Biochemist: The site on the bacterial cell division protein ZapA is largely helical, with acidic side chains lying among leucines and isoleucines. How does a nanobody cover the greasy parts without stranding those charges away from water?

The target sequence: MNESVNNPVAIEIQIYGQTFKLRAPAHEHDRIRKAAKIVDDTMREVKSAQTTIDSCRLAIQSAFLIALDLLTLKDDIHAEAGLTEEVKRRVDNLTKKIEEFLSSQ

The starting nanobody: EVQLVESGGGLVQAGGSLRLSCAASGSIRGIRFMGWYRQAPGKQRVVVASILAYGSPGYSNSVKGRFTISRDNAKNTVYLQMNSLKPEDTAVYYCWLKGLFKPPYWGQGTQVTVSS

The predicted pose of the binder on its target:
Amino acid sequence: MNESVNNPVAIEIQIYGQTFKLRAPAHEHDRIRKAAKIVDDTMREVKSAQTTIDSCRLAIQSAFLIALDLLTLKDDIHAEAGLTEEVKRRVDNLTKKIEEFLSSQ
Amino acid sequence: EVQLVESGGGLVQAGGSLRLSCAASGSIRGIRFMGWYRQAPGKQRVVVASILAYGSPGYSNSVKGRFTISRDNAKNTVYLQMNSLKPEDTAVYYCWLKGLFKPPYWGQGTQVTVSS
């Protein structure tokens, strides 16, 4: 049993100079650090683009941009699902044609 | 891939005006920012004006009140109206676009020269 792999372990992350202490299984720590980096990069990007923005607006604008990214990714996933269904339909049609050919011999 | 093409630069007397245009073409996914940077000789490229996706424009303190950024979403084009130009505004102006999960796209740059 792998109960020790799932035990929460302390992890410390920094986002835009702010320190957060969290607890999560060790195997989730890389994902948590990657999420922190996305937020940190976004906040630094917004600040670089709008240097007079105050800290509250900076955080809100960053959250909004990440939400837009999320919605864009959801749209991409749905479009890929549509393409996958089209490929399946084409394969089914081809399989049907091959079966018809083989039965007519 | 996105291509950015700037136009509208040139030579102008101090106190004059210029209007820069930047047309974006290609597949643009998840735009975060469009805007303008400038680079004066021997200096780092710095932000001039920006507009967030669906957001308000932002300006550097040195151009606030003199420059206006606007966007035509139907044409994927961003504009920079530059009024009351000063010799200190002399630089190469770069159009800039940041999209989803990709490095920024940069235009080739357009020279703006303001003579005294």
């Amino acid at each position: 049993m792998n109960e020790s792999v799932n035990n929460p372990v302390a992890i410390e992350i920094q986002i835009y100079g702010q320190t957060f202490k969290l607890r999560a299984p060790a195997h989730e720590h890389d994902r948590i650090r990657k999420a922190a980096k996305i937020v940190d990069d976004t906040m630094r990007e917004v600040k670089s683009a709008q240097t007079t923005i105050d800290s509250c607006r900076l955080a809100i604008q960053s959250a909004f941009l990440i939400a837009l990214d999320l919605l864009t990714l959801k749209d991409d996933i749905h479009a890929e699902a549509g393409l996958t269904e089209e490929v399946k339909r084409r394969v089914d049609n081809l399989t049907k044609k091959i079966e018809e050919f083989l039965s007519s011999q | 891939e996105v291509q950015l093409v700037e136009s509208g630069g040139g030579l102008v007397q101090a106190g004059g005006s210029l209007r820069l245009s930047c047309a974006a073409s290609g597949s643009i996914r998840g735009i975060r920012f469009m805007g303008w940077y400038r680079q004066a000789p021997g200096k780092q490229r710095v932000v001039v004006a920006s507009i967030l996706a669906y957001g308000s424009p932002g300006y550097s303190n040195s151009v606030k009140g003199r420059f206006t950024i606007s966007r035509d979403n139907a044409k994927n084009t961003v504009y920079l109206q530059m009024n009351s130009l000063k010799p200190e505004d002399t630089a190469v102006y770069y159009c800039w676009l940041k999209g989803l999960f990709k490095p920024p796209y940069w235009g080739q740059g357009t020279q703006v020269t303001v003579s005294s």

Structural biologist: We can compare variants, each against its parent, the best design up to that point. All the structures and changes in binding are computed, with none measured. Mutations are always in the nanobody, numbered sequentially along the chain. The starting design cannot be placed on ZapA with confidence.

Biochemist: What happens with Gly30 to Ser in CDR1, plus Ser50 to Leu and Gly58 to Asn in CDR2?

Structural biologist: Predicted affinity is lower. Neither parent nor variant has a reliable placement, so contacts cannot explain it.

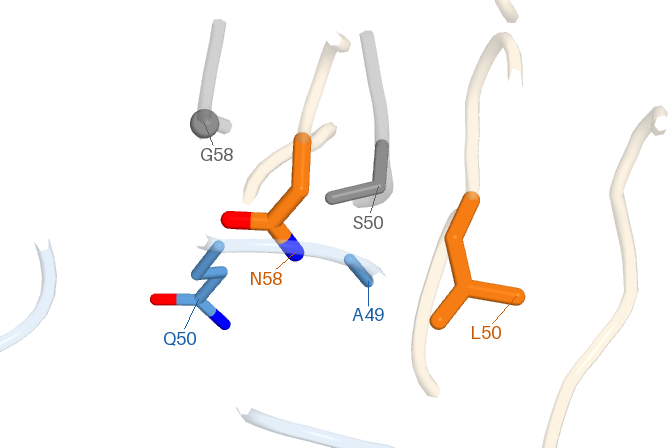
Ser50 to Leu and Gly58 to Asn near target Ala49 and Gln50, with old side chains gray, new ones orange and target residues blue. In every panel, a dashed line is a polar contact in that particular model; a bond that most other predictions lack is treated as absent in the text.

Biochemist: And Arg29 to Lys in CDR1, Gly58 to Met, and Lys98 to His in CDR3?

Structural biologist: This is expected to be a weaker binder. Its position is also uncertain, and no single mutation can be blamed.

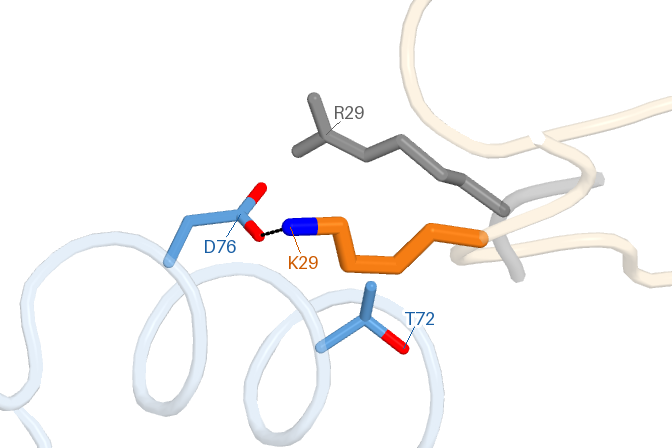
Arg29 to Lys, shown with target Thr72 and Asp76.

Biochemist: What about Gly58 to Val alone?

Structural biologist: The modelled interaction gets stronger, and this becomes the parent. The nanobody now has a credible placement, with Val58 resting against target Gln50. Valine adds nonpolar surface and restricts the backbone, either of which might help.

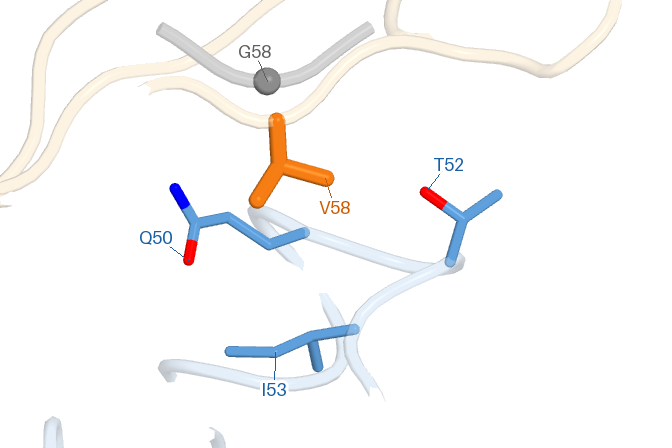
Gly58 to Val, shown with target Gln50, Thr52 and Ile53.

Biochemist: Staying in CDR2, Ser56 to Met?

Structural biologist: Predicted affinity is much lower. The serine only grazes target Gln50 and Arg57, yet with methionine the placement becomes unreliable. The longer side chain may not fit the loop as it stands.

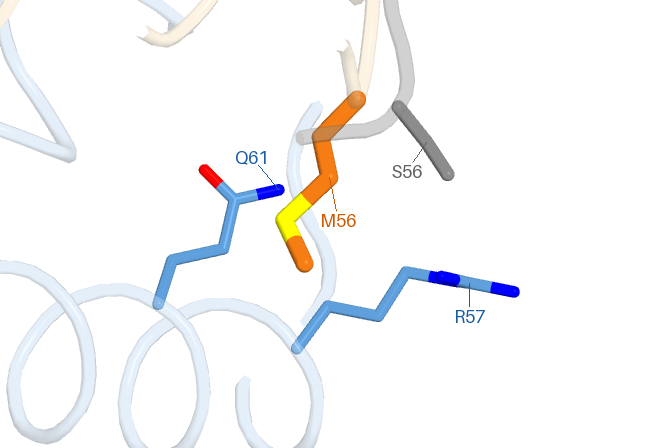
Ser56 to Met, shown with target Arg57 and Gln61.

Biochemist: In CDR3, Leu100 to Phe?

Structural biologist: We expect a weaker binder. The parent's leucine nestles against target Thr42 and Asp69, whereas the variant has no dependable placement. Both side chains are hydrophobic, so I suspect the ring's size and shape.

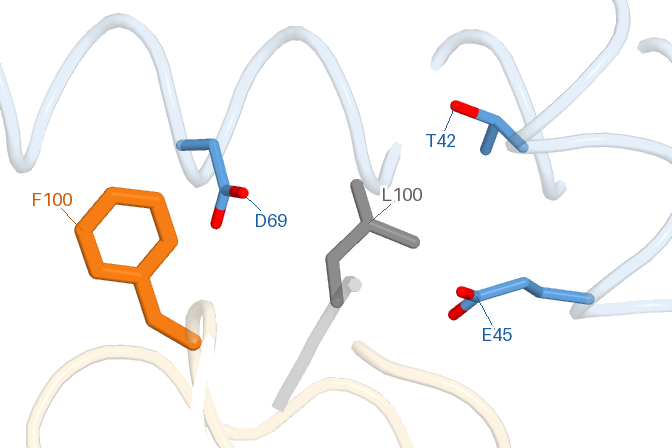
Leu100 to Phe, with the variant laid onto the parent's pose beside target Thr42, Glu45 and Asp69.

Biochemist: Suppose we combine Arg32 to Tyr and Phe33 to Trp in CDR1 with Gly99 to Asp in CDR3?

Structural biologist: The modelled interaction gets far weaker, and the placement is in doubt. In the parent, Arg32 forms a salt bridge with target Asp69, hydrogen-bonds to Thr72 and the Leu68 backbone, and lies along Leu65 and Leu68. The nanobody's Phe33 covers target Glu45, Val46, Ala49 and Leu65, while its Gly99 skims that glutamate. Lost charge pairing, extra bulk and repulsion between acids are all plausible causes.

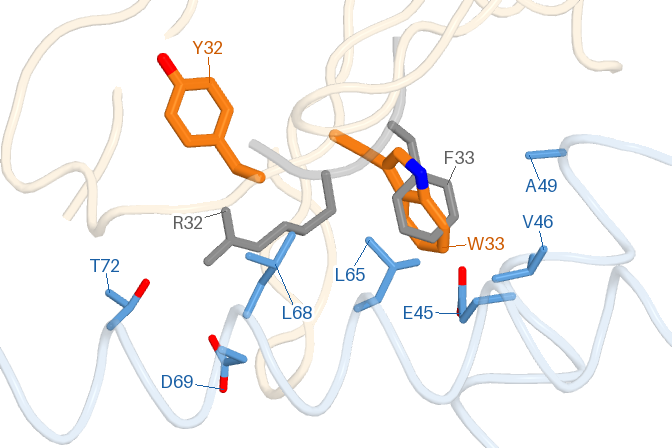
Phe33 to Trp and Arg32 to Tyr, shown with target Glu45, Val46, Ala49, Leu65, Leu68, Asp69 and Thr72.

Biochemist: How about Ser56 to Met and Leu100 to Phe, with Phe101 to Gly in CDR3?

Structural biologist: Predicted affinity falls. Met56 makes backbone hydrogen bonds to target Gln50 and Gln61 and contacts Gln61 and Phe64. Phe100 lies against target Glu45 and Leu65, away from the leucine's partners. Gly101 gives up the ring's contacts with target Asp41, Thr42 and Glu45, along with a backbone hydrogen bond to Glu45. The nanobody's Arg32 also loses its hold on target Leu68 and Thr72, so the losses seem to outweigh the gains.

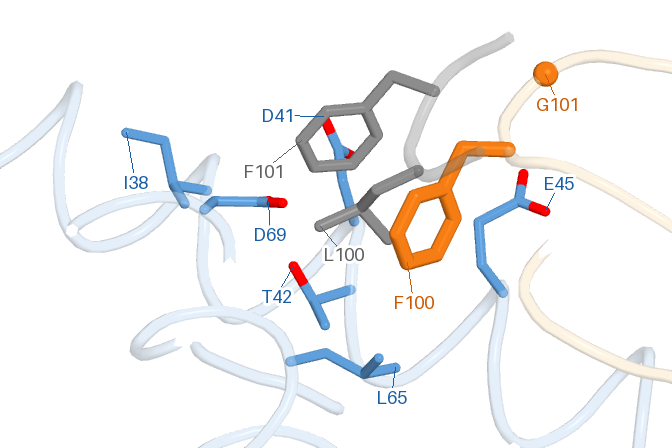
Leu100 to Phe and Phe101 to Gly, shown with target Ile38, Asp41, Thr42, Glu45, Leu65 and Asp69.

Biochemist: And Ile51 to Leu in CDR2, alongside Ser56 to Met and Leu100 to Phe?

Structural biologist: A weaker binder is expected. The isoleucine only brushes target Gln50, and the variant's placement is too uncertain to interpret. The other two mutations each lower predicted affinity alone, so we learn little about position 51.

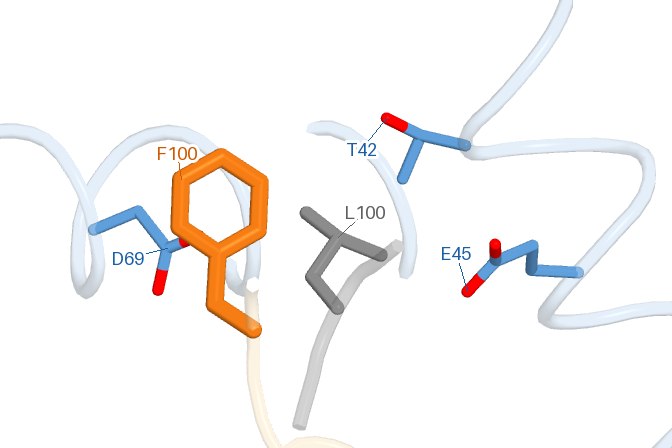
Leu100 to Phe, with the variant laid onto the parent's pose near target Thr42, Glu45 and Asp69.

Biochemist: What of Tyr54 to Lys in CDR2, Ser56 to Asn and Phe101 to Leu?

Structural biologist: Predicted affinity is higher, and all three carry into the new parent. Lys54 keeps the tyrosine's contact with target Phe64 but not Leu68, and Asn56 just reaches target Gln50. Leu101 retains the contacts with target Asp41 and Glu45, including the backbone hydrogen bond, and trades Thr42 for Ile38. The nanobody's Leu100 now also meets target Ile66. Closer matching of aliphatic surfaces could explain the gain, though no mutation is isolated.

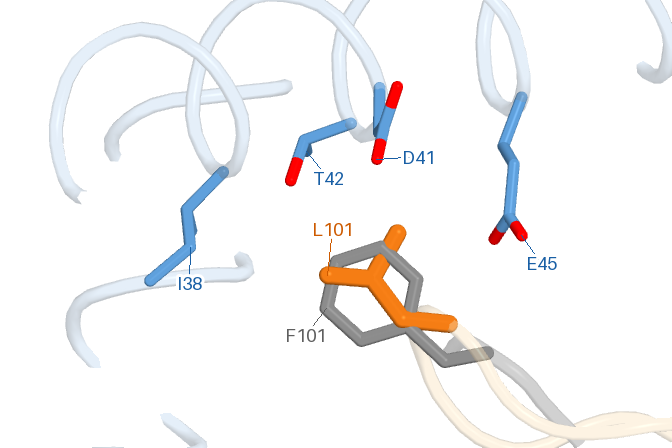
Phe101 to Leu, shown with target Ile38, Asp41, Thr42 and Glu45.

Biochemist: From there, Asn56 to Met, Val58 to Gly and Leu100 to Phe?

Structural biologist: The modelled interaction weakens sharply. Met56 gains a backbone hydrogen bond to target Gln50 and contact with Phe64, while Gly58 hardly reaches Gln50. Leu100 fits among target Thr42, Leu65, Ile66 and Asp69, but Phe100 merely grazes Asp69. The nanobody's Arg32 picks up a salt bridge with target Glu45 and lets go of Leu68 and Thr72. Despite new contacts at target Ala49, the central fit appears disrupted.

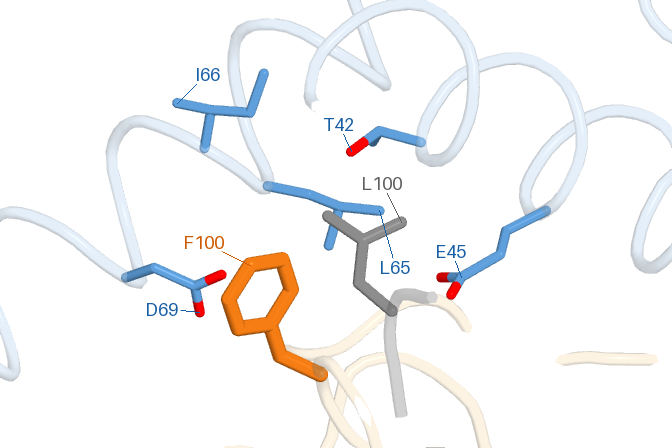
Leu100 to Phe, shown with target Thr42, Glu45, Leu65, Ile66 and Asp69.

Biochemist: What about Arg29 to His with Asn56 to Met and Leu100 to Phe?

Structural biologist: That is expected to be a much weaker binder, with no trustworthy placement. The parent's Arg29 forms a salt bridge with target Asp76, which a mostly neutral histidine is unlikely to keep. The leucine at 100 goes too, so the cause is unresolved.

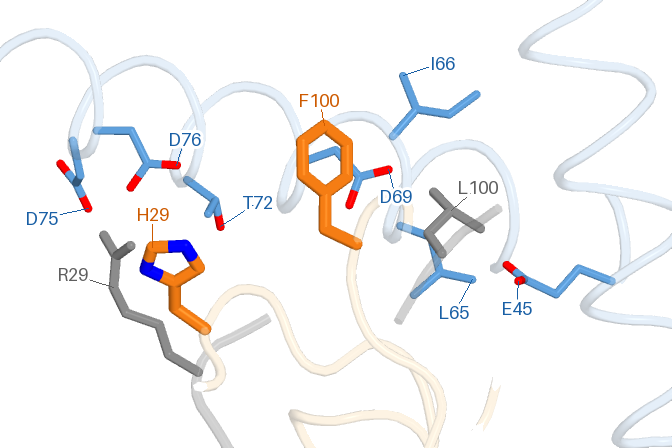
Leu100 to Phe and Arg29 to His, shown with target Glu45, Leu65, Ile66, Asp69, Thr72, Asp75 and Asp76.

Biochemist: And Ala53 to Gly in CDR2, with Asn56 to Met and Val58 to Gly?

Structural biologist: Predicted affinity rises, making this the parent. Gly53 still skims target Leu65 and Leu68, though no longer Phe64, and Gly58 retains only slight contact with target Gln50. Met56 hydrogen-bonds to that glutamine through the backbone and leans on target Gln61, while the nanobody's Ser50 gains contact with target Ala49. Methionine at 56 lowers predicted affinity as a lone mutation in an earlier parent, so context matters. Perhaps the glycines let the loop accommodate it, provided Leu100 stays.

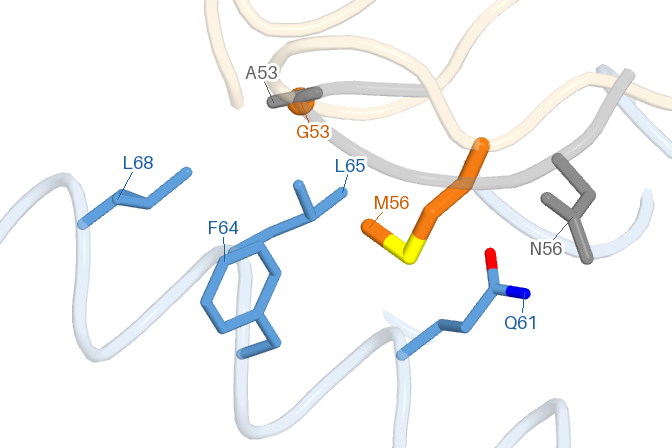
Asn56 to Met and Ala53 to Gly, shown with target Gln61, Phe64, Leu65 and Leu68.

Biochemist: How do Arg29 to His, Ile51 to Leu and Leu100 to Phe fare together?

Structural biologist: The modelled interaction gets much weaker. His29 touches target Thr72 and hydrogen-bonds to Asp76 in place of the salt bridge. Neither residue at 51 makes a lasting contact. Phe100 abandons target Thr42, Leu65 and Ile66 for Thr72 and Leu73, keeping Asp69. The nanobody's Arg32 again exchanges target Leu68 and Thr72 for Glu45, suggesting a shifted interface.

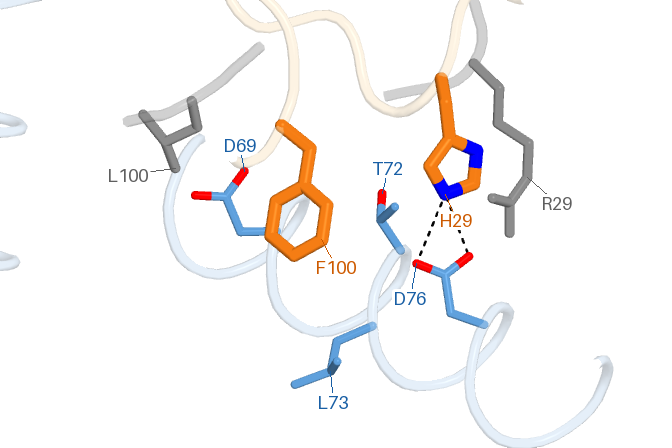
Leu100 to Phe and Arg29 to His, with the parent laid onto the new pose beside target Asp69, Thr72, Leu73 and Asp76.

Biochemist: And Arg29 to His by itself?

Structural biologist: Predicted affinity is essentially unchanged, and the parent stays. The salt bridge to target Asp76 and the hydrogen bond to the Thr72 backbone give way to a hydrogen bond with Asp76 and contact with Thr72. A polar partner seems sufficient here, without a full charge.

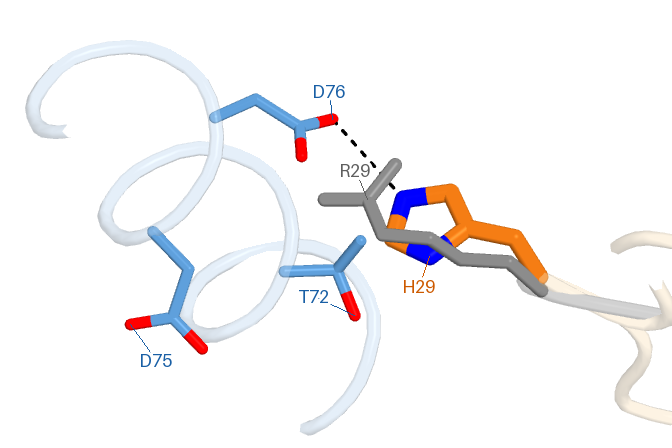
Arg29 to His, shown with target Thr72, Asp75 and Asp76.

Biochemist: What about Arg29 to His, Lys54 to Met and Leu100 to Phe?

Structural biologist: We expect a far weaker binder. His29 behaves as it does alone, and Met54 reaches target Phe64, whereas the lysine has no persistent contact in this parent. Phe100 again sits by target Asp69, Thr72 and Leu73. The nanobody's Arg32 turns from target Leu68 and Thr72 toward Thr42 and Glu45, and the added hydrophobic contact apparently cannot compensate.

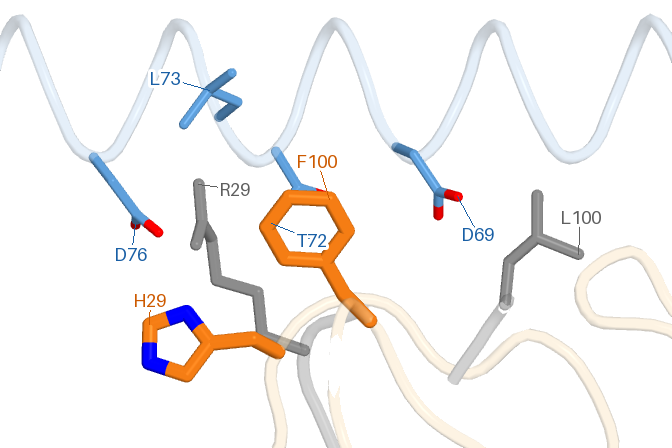
Leu100 to Phe and Arg29 to His, with the parent laid onto the new pose near target Asp69, Thr72, Leu73 and Asp76.

Biochemist: And Leu100 to Phe alone in this parent?

Structural biologist: Predicted affinity drops steeply. The ring contacts target Asp69 and Leu73, leaving Thr42, Leu65 and Ile66. The nanobody's Arg32 gains target Glu45 but loses Leu68, and its Arg29 loses the hydrogen bond to the target's Thr72 backbone. One CDR3 mutation thus disturbs CDR1, probably because the ring cannot occupy the leucine's niche. It may well explain much of the predicted loss in the combinations containing it.

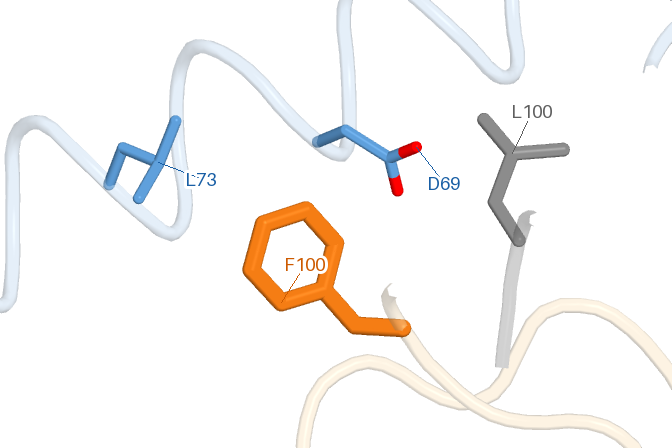
Leu100 to Phe, with the parent laid onto the new pose beside target Asp69 and Leu73.

Biochemist: Which design comes out best overall?

Structural biologist: The one carrying Ala53 to Gly, Tyr54 to Lys, Ser56 to Met and Phe101 to Leu, with position 58 back at glycine. It is expected to be a far stronger binder than the start, although confidence in its interface is only moderate.

Its sequence: EVQLVESGGGLVQAGGSLRLSCAASGSIRGIRFMGWYRQAPGKQRVVVASILGKGMPGYSNSVKGRFTISRDNAKNTVYLQMNSLKPEDTAVYYCWLKGLLKPPYWGQGTQVTVSS

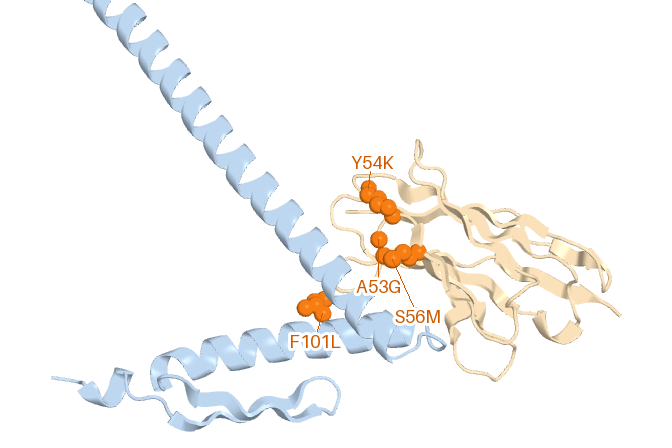
The whole final complex, with ZapA pale blue, the nanobody pale orange and side chains that differ from the start as orange spheres.

Biochemist: So what does this target want from a binder?

Structural biologist: The predictions favor aliphatic side chains in CDR3: leucine at 100 among target Thr42, Leu65, Ile66 and Asp69 and, less certainly, leucine at 101 beside target Ile38. In CDR1 they favor keeping Phe33 over target Val46, Ala49 and Leu65, and Arg32, whose stem covers target leucines while its tip pairs with Asp69. The nanobody's Lys98 pairs with target Glu45, and either arginine or histidine at 29 serves target Asp76. CDR2 meets target Gln50 and Gln61 through hydrogen bonds and the nonpolar Leu52 and Met56, with that methionine favored only alongside Gly53 and Gly58.

The clearest thing to avoid is phenylalanine at 100. The predictions also discourage replacing Arg32 and Phe33 while adding an acid at 99, though those mutations are only seen together.